The surface this nanobody covers on its target, a response regulatory domain-containing protein, spans helices, a strand and the loops between them, and mixes hydrophobic side chains with polar and charged ones.

Target: MKKILFIEDEAAIHKTLSDALEKEEYEIISALDGEIGLRLAKEKAPDLILLDLVLPKIDGFEVLKSLKANTETERIPVIVLTNLEQMEDIQKAIDLGARTYLVKSNYDLKEVVDKIKKATEEV

Starting nanobody: QLQLVESGGGLVQAGGSMRLSCAASGSVEGYFMGWHRQAPGKQRELVAAIIGGMTFYDDSVKGRFTISRDNTKNTVYLQMNSLKVEDTAVYYCARGDPYYSGIRYWGQGTQVTVSS

Computed backbone of the complex, before any changes:
Amino acid sequence: MKKILFIEDEAAIHKTLSDALEKEEYEIISALDGEIGLRLAKEKAPDLILLDLVLPKIDGFEVLKSLKANTETERIPVIVLTNLEQMEDIQKAIDLGARTYLVKSNYDLKEVVDKIKKATEEV
Amino acid sequence: QLQLVESGGGLVQAGGSMRLSCAASGSVEGYFMGWHRQAPGKQRELVAAIIGGMTFYDDSVKGRFTISRDNTKNTVYLQMNSLKVEDTAVYYCARGDPYYSGIRYWGQGTQVTVSS
Repeated sequence: MKKILFIEDEAAIHKTLSDALEKEEYEIISALDGEIGLRLAKEKAPDLILLDLVLPKIDGFEVLKSLKANTETERIPVIVLTNLEQMEDIQKAIDLGARTYLVKSNYDLKEVVDKIKKATEEV
Repeated sequence: QLQLVESGGGLVQAGGSMRLSCAASGSVEGYFMGWHRQAPGKQRELVAAIIGGMTFYDDSVKGRFTISRDNTKNTVYLQMNSLKVEDTAVYYCARGDPYYSGIRYWGQGTQVTVSS
């Protein structure tokens, strides 16, 4: 069973996507802020990280930077899933090591699940 | 090593159009692909990108520039319409890599000069 760490502070979004992914037989590890997200990435060794850039405490760009600077987590693919859609935010995330970037408003739930499934199946 | 070769630049009058091409020696499908530009004395800036199946544009070019790709030819295009003098720059094609942070592959650039 593949493990997905989902770093997202909005509980309704968290529940909706987590429920859909659990139906696809993923284990969901939930983090509601970036500090918890960084700790769980190391402790749980997930197969994939879903990261919102807008988070309380430390922002998602700092989370992404920290994940890619740590040898224990740098190889875990990170998919950004966020409402930020400005070019400078996209460029920054890619420069910091995001595998891909999904703007939440551009996709319905099934589309997001499908993209996550494809990402977990790639070697 | 992946190679990116830009072409299609040159001199054009303001209000004109130009299409840039970026030929890749490997696949462009499924990767971040972007067009950056660097005007004299300025930092390189991303002006158009394809990622996640979507296209994105800097506000300064939105509505005037269109990025596209042809996966069978491993080629990325930048269609530039309604060109302005401030669009004068060297334009670079870039590709990301899913296993390394940041943009890993850059072309050598093609000059676009927009005269008034």

All structures and outcomes here are computed, so experiments might show something different. Residues are numbered sequentially along each chain, without an antibody numbering scheme. Each trial mutates the working design, the best binder so far, and is compared with it.

## Trial 1: All three CDRs

The mutations are F32Y, I51L, F56R and Y99Q. Binder F32 rests on target I94, I51 on target I94, T100 and Y101, and F56 on target M87, I90 and V103, while Y99 grazes target V123. According to the prediction, the set makes the binder far worse at holding the target. No reliable pose emerges. Placing arginine on a hydrophobic patch may be costly, but no single mutation can be blamed.

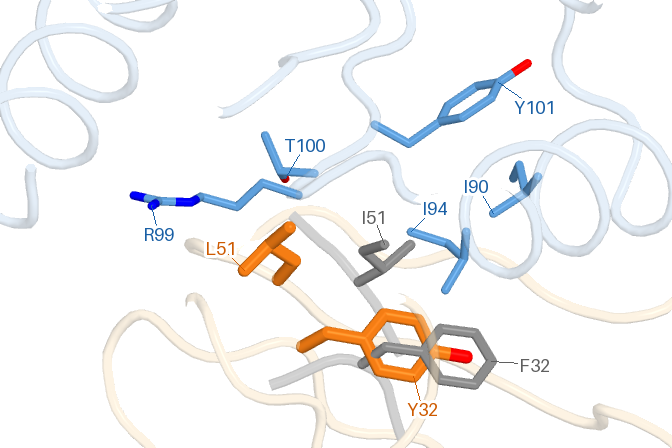
I51L and F32Y near target I94, T100 and Y101, with old side chains gray, new ones orange and target residues blue. Here and below, any dashes link polar atoms that lie close in one sampled model; a bond that most other predictions lack is treated as absent in the text.

## Trial 2: Nonpolar contacts

F32M, I51L and F56I alter the same hydrophobic contacts, and P98E replaces a proline lying against target R99. After these mutations, the predicted affinity is far lower. The binder cannot be placed with confidence, so greasy character alone may not replace the phenylalanine rings, though the other mutations could be responsible.

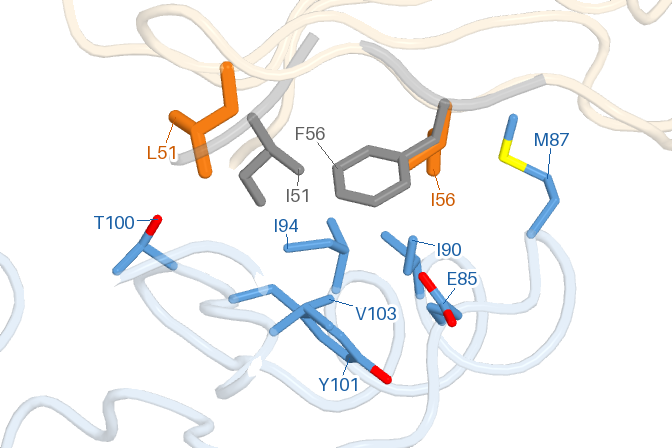
F56I and I51L, laid onto the earlier design's pose, near target M87, I90, I94 and V103.

## Trial 3: CDR2 and a CDR3 glycine

M54W, F56V, D58Y and G102N come together. Binder M54 contacts target N106, F56 covers the hydrophobic patch, D58 skims target M87, and G102 shares a backbone hydrogen bond with target D95. Owing to these mutations, the modelled complex weakens greatly. Without a dependable pose, contacts cannot explain why.

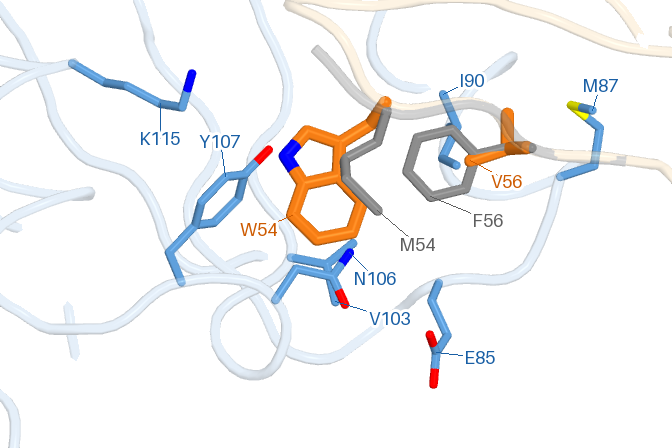
M54W and F56V, superimposed on the earlier design's pose, near target M87, V103 and N106.

## Trial 4: Positions 52 and 54

G52D replaces a glycine whose backbone hydrogen-bonds to target Y107, and M54Q replaces the methionine against target N106. Computationally, this binder compares favorably with the starting nanobody and becomes the working design.

Binder D52 forms a salt bridge with target K115. Binder Q54 hydrogen-bonds to target N106 and Y107 and to the backbone of target Y101 and V103. An amide both donates and accepts hydrogen bonds, so it probably satisfies polar groups that methionine cannot. Either mutation, or both, could supply the gain.

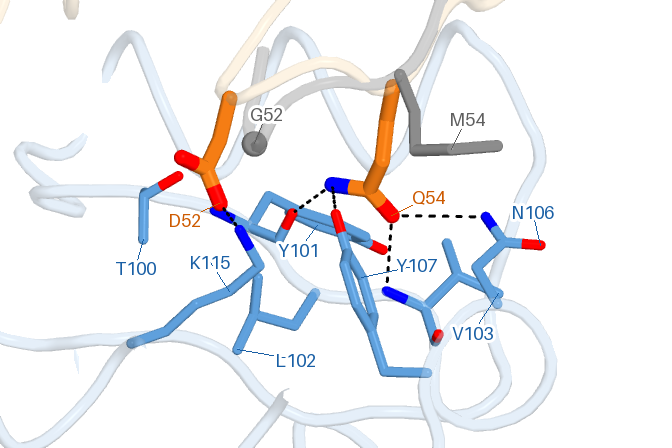
G52D and M54Q with target Y101, V103, N106, Y107 and K115.

## Trial 5: Position 54

Q54Y puts a ring in place of the amide bonded to the target's strand. According to the prediction, the binder is about as good as before at holding the target, and Q54 stays. Binder Y54 lies against target N106 and Y107 and bonds to the N106 backbone, while binder D52 gains contacts with target Y107. These may offset the lost bonds.

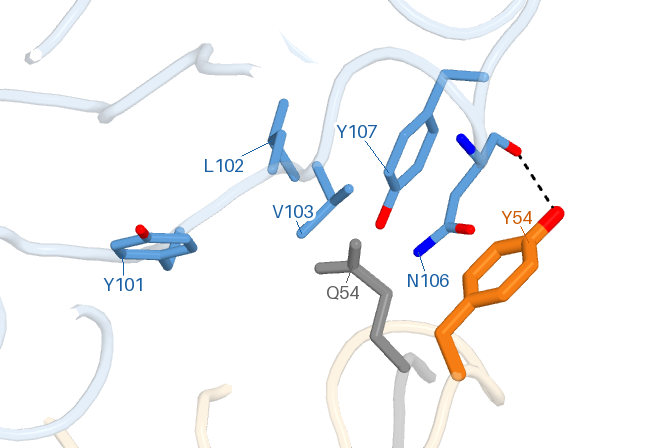
Q54Y beside target Y101, V103, N106 and Y107.

## Trial 6: Charges in CDR1 and CDR3

The mutations are E29D, G30D, P98R and Y100R. Of the old residues, only P98 keeps even a light contact, with target R99. After these mutations, the predicted affinity is higher, and all four join the working design.

Binder D29 makes a salt bridge with target K118, and R98 makes one with target E122, while R100 only brushes target G97. The new pairs plausibly outweigh the like charges brought together: binder D30 near target E122, and binder R98 against target R99.

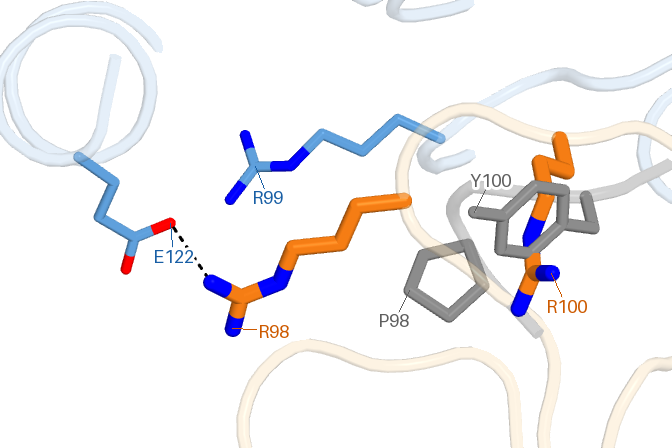
P98R and Y100R with target R99 and E122.

## Trial 7: Positions 29 and 98

D29E and R98E change the binder's partners for target K118 and E122. Owing to the pair, the modelled complex weakens. Both salt bridges vanish, with binder E29 making no lasting contact and E98 bonding to target R99 through its backbone. This suggests that at least one bridge is useful, and that the length of an acidic side chain matters for pairing.

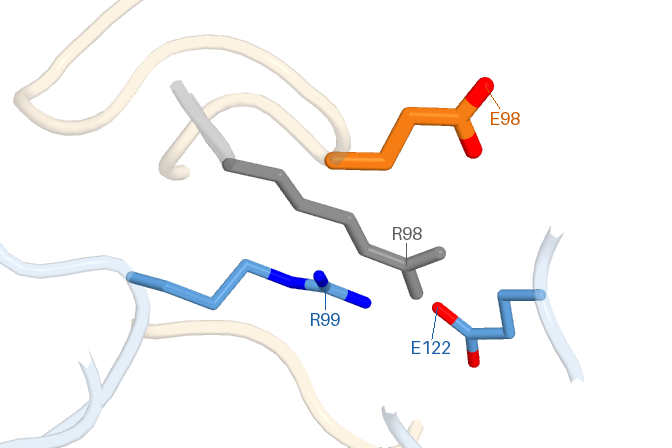
R98E near target R99 and E122.

## Trial 8: Small CDR3 residues

G96I replaces a glycine with no steady contact, and S101A a serine resting on target L96. Computationally, the variant binds comparably to the working design, and neither mutation is kept. Binder I96 reaches target I94, but binder G102 loses its backbone hydrogen bond to that residue, so gains and losses may cancel.

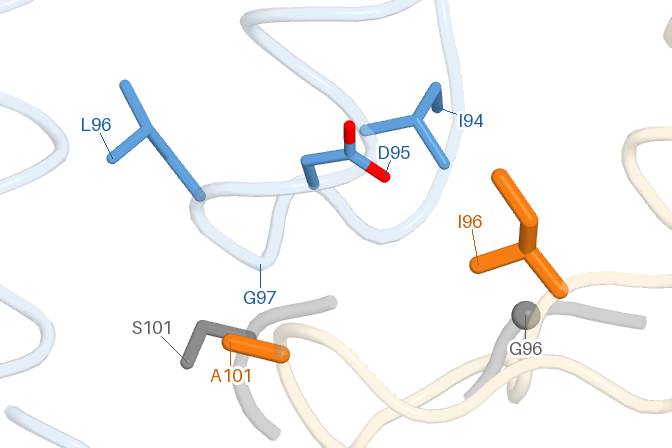
S101A and G96I along target I94, D95, L96 and G97.

## Trial 9: CDR2 and CDR3

Next come D52Y, F56N, R100Q and I103Y. Binder D52 bonds to target K115 and Y107, and F56 covers the hydrophobic patch. Binder R100 grazes target G97, and I103 grazes target I94 and D95. According to the prediction, the set makes the binder worse at holding the target. The binder shifts, Y52 cannot form the salt bridge, and N56 reaches only target M87. Either loss could contribute.

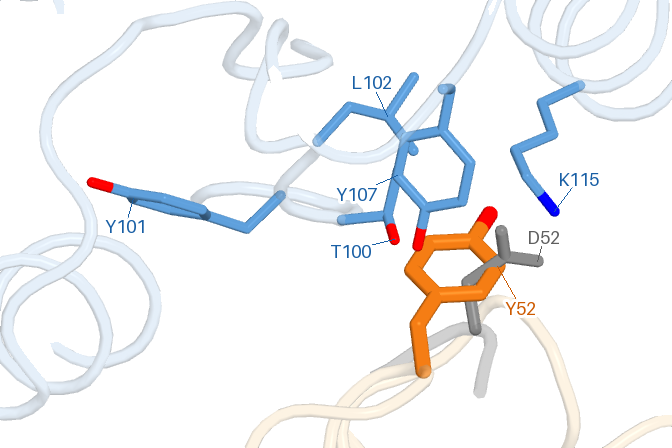
D52Y near target L102, Y107 and K115.

## Trial 10: Positions 56 and 100

F56Y adds a hydroxyl to the ring on target M87, I90 and V103, and R100H replaces the arginine near target G97. After these mutations, the computed affinity is lower. Binder H100 has no steady partner. Binder Y56 keeps the packing and bonds to target N106, but Q54 loses its bonds to the target backbone. One new hydrogen bond may be disturbing a neighboring network.

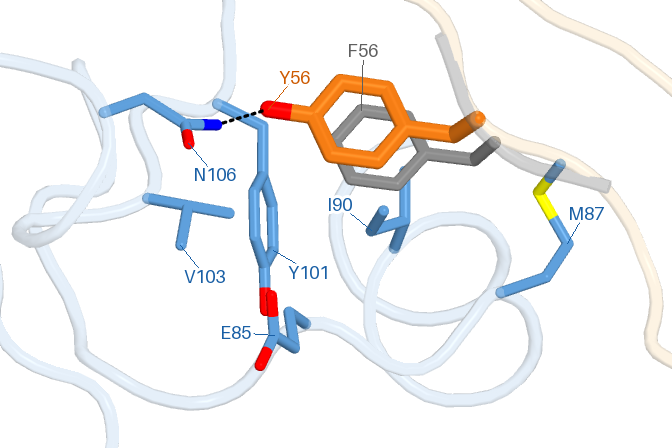
F56Y with target M87, I90, V103 and N106.

## Trial 11: Position 96

G96I now appears alone, replacing the glycine that has no regular target partner. Owing to this mutation, the predicted complex weakens. Again binder I96 meets target I94 and binder G102 loses its backbone bond there, perhaps because the extra bulk displaces the loop. The contacts do not explain why trial 8, with the same exchange, comes out level.

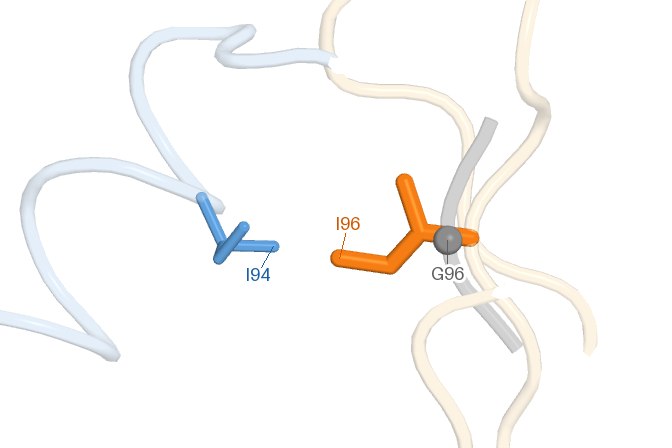
G96I beside target I94.

## Trial 12: Positions 54 and 56

Q54G removes the side chain bonded to target Y101, V103, N106 and Y107, and F56M replaces the ring on the hydrophobic patch. Computationally, this binder compares very unfavorably with the working design. No trustworthy pose results, possibly because two neighboring anchors change at once.

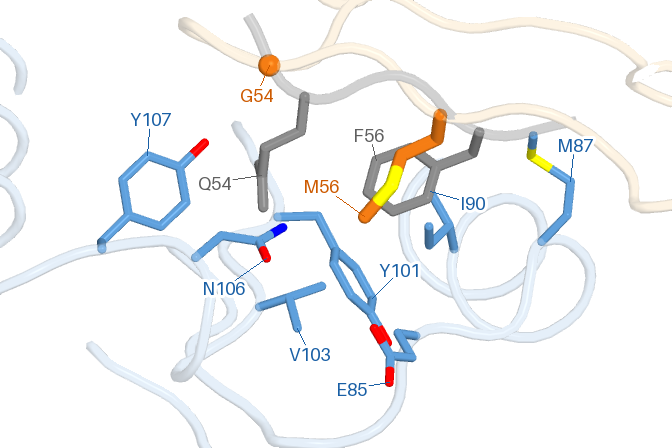
F56M and Q54G near target M87, I90, V103, N106 and Y107.

## Trial 13: Two aromatic residues

F56L shrinks the side chain on target M87, I90 and V103. Y99E replaces a tyrosine that now rests on target P77 and bonds through its backbone to target K68. According to the prediction, the pair makes the binder far worse at holding the target. Binder L56 retains only target I90, and E99 has no lasting contact. Leucine probably covers too little of the patch, although losing the tyrosine may also count.

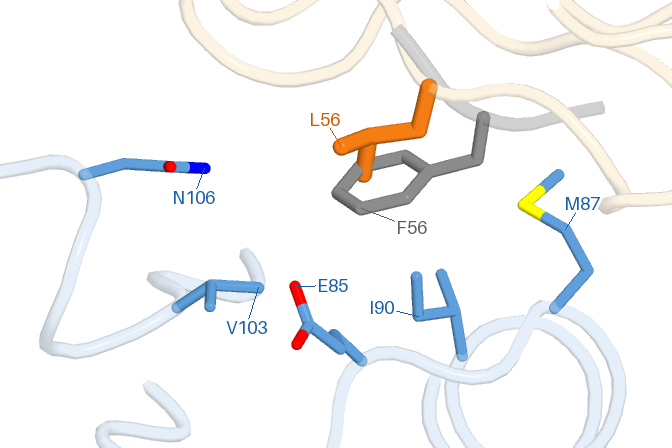
F56L with target M87, I90 and V103.

## Trial 14: Position 101

S101A, by itself, removes the hydroxyl from the serine against target L96. After this mutation, the predicted affinity is about the same, and the serine stays. Binder A101 makes the same contact, so the hydroxyl appears dispensable.

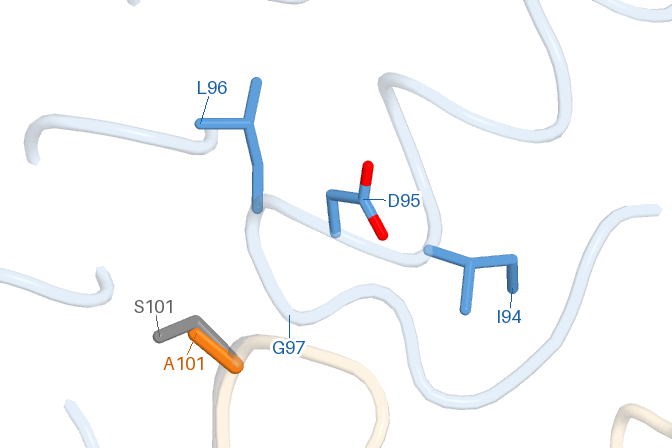
S101A near target D95, L96 and G97.

## Trial 15: Across the loops

F32R changes the ring on target I94. It comes with D58A, D97P and I103L, whose original residues lightly touch target M87, A98 and R99, and I94 and D95, respectively. Owing to these mutations, the modelled complex weakens sharply. Binder R32 bonds to the backbone of target I94 and A98, but the pose moves and binder P97 and L103 lose touch. The new bonds apparently cannot pay for the rearrangement, to which a rigid proline might contribute.

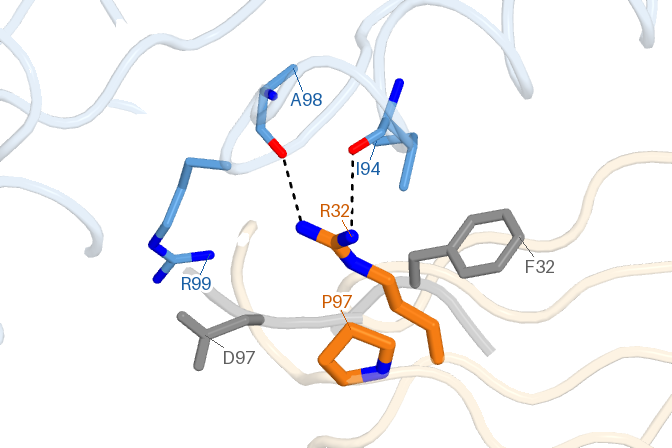
F32R and D97P with target I94, A98 and R99.

## Trial 16: Rings and glycines

The mutations are F32W, Y57I, D97G and G102D. Binder F32 sits on target I94, Y57 skims target M87, D97 skims target A98 and R99, and G102 pairs with the backbone of target I94 and D95. Computationally, the variant binds far less favorably than the working design. Its placement is uncertain. Added bulk at binder position 32 or 102 could crowd the target helix, but this is conjecture.

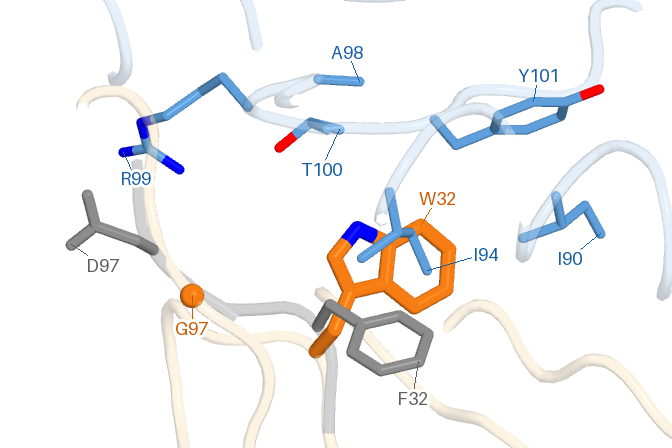
F32W and D97G near target I94, A98, R99 and Y101.

## Trial 17: Position 49

A49R puts a long, charged side chain in place of an alanine touching target M87. According to the prediction, it makes the binder better at holding the target, and it enters the working design.

Binder R49 hydrogen-bonds to target Q91 and lies against target I94. Arginine's polar tip and hydrocarbon stem seem to suit this mixed surface. Binder F32 also gains packing against target R99, T100 and Y101, so part of the benefit may be indirect.

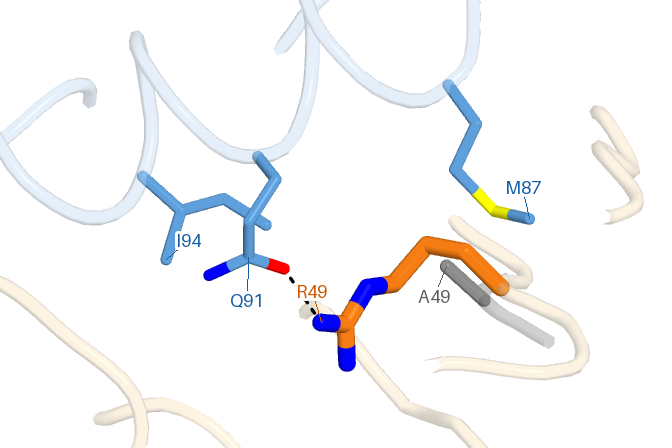
A49R with target M87, Q91 and I94.

## Trial 18: Positions 30 and 49

D30S removes the negative charge near target E122, and R49A removes the arginine on target Q91 and I94. After these mutations, the expected affinity is far lower. Binder S30 bonds to target K118 and A49 returns to target M87, but F32 gives up its added packing. Undoing A49R probably explains some of the drop, and the effect of D30S alone is unknown.

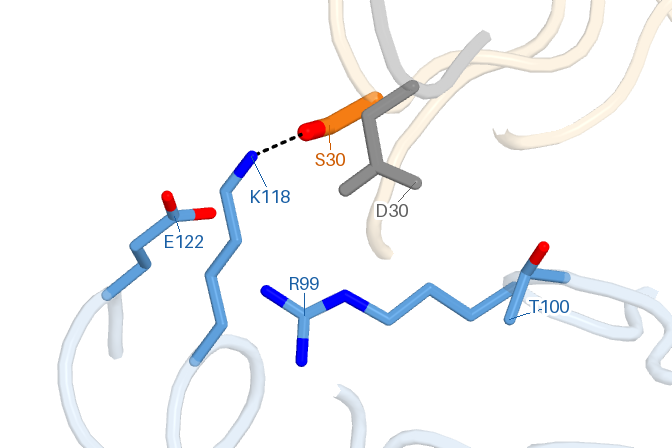
D30S near target R99, K118 and E122.

## Trial 19: CDR1 and CDR2

D30Y, F32S, Q54L and D58I are combined. Binder D30 lies near target E122, F32 covers target I94 and R99 through Y101, Q54 bonds to the target's strand, and D58 grazes target M87. Owing to these mutations, the predicted complex weakens greatly. In a shifted pose, binder Y30 rests on target K118 and A119, but S32 hardly reaches the target, L54 touches only target I90, and I58 has no steady partner. Losing both the ring and the amide is a likely cause.

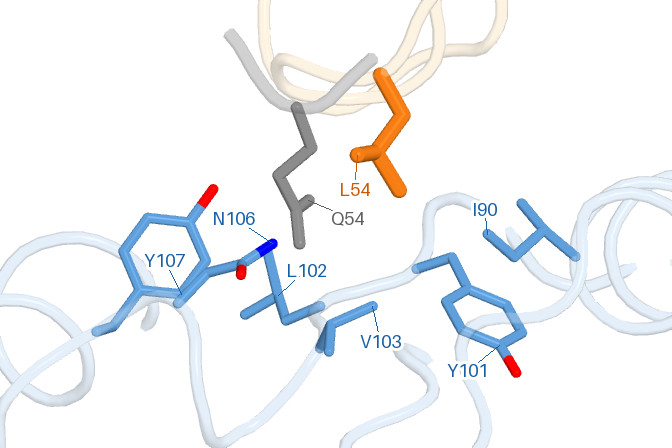
Q54L near target I90, Y101, V103, N106 and Y107.

## What this target wants

The best design overall comes from trial 17. It carries E29D, G30D, A49R, G52D, M54Q, P98R and Y100R, has a confidently modelled interface, and is predicted to bind far better than the starting nanobody.

Final nanobody: QLQLVESGGGLVQAGGSMRLSCAASGSVDDYFMGWHRQAPGKQRELVARIIDGQTFYDDSVKGRFTISRDNTKNTVYLQMNSLKVEDTAVYYCARGDRYRSGIRYWGQGTQVTVSS

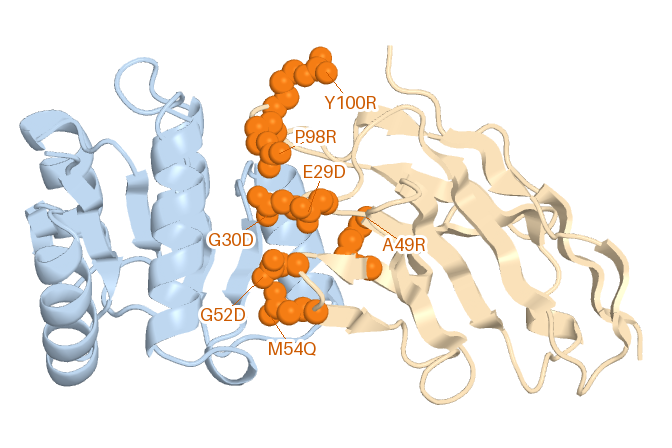
The whole final complex, with the target pale blue, the binder pale orange and side chains that differ from the start as orange spheres.

The predictions favor a hydrophobic center, with binder F56 over target M87, I90 and V103, and binder F32 over target I94 and the nearby strand. Every variant replacing either phenylalanine fares worse, though always alongside other mutations. Binder L46 and I103 add packing, and arginine at binder position 49, reaching target Q91 and I94, is the only gain traced to a single mutation.

Around that center, the predictions favor matched polar groups: aspartate at binder position 52 for target K115 and Y107, and glutamine at 54 for the target's backbone, with tyrosine doing about as well. At the rim they favor the set containing binder D29, paired with target K118, and binder R98, although its bridge to target E122 is absent from the final model.

They disfavor sets that shrink the central rings or make them polar, remove hydrogen bonding at binder position 54, or break the salt bridges. Bulk at binder position 96 brings no benefit and costs the backbone bond between binder G102 and target I94, a reminder to weigh each new contact against those it displaces.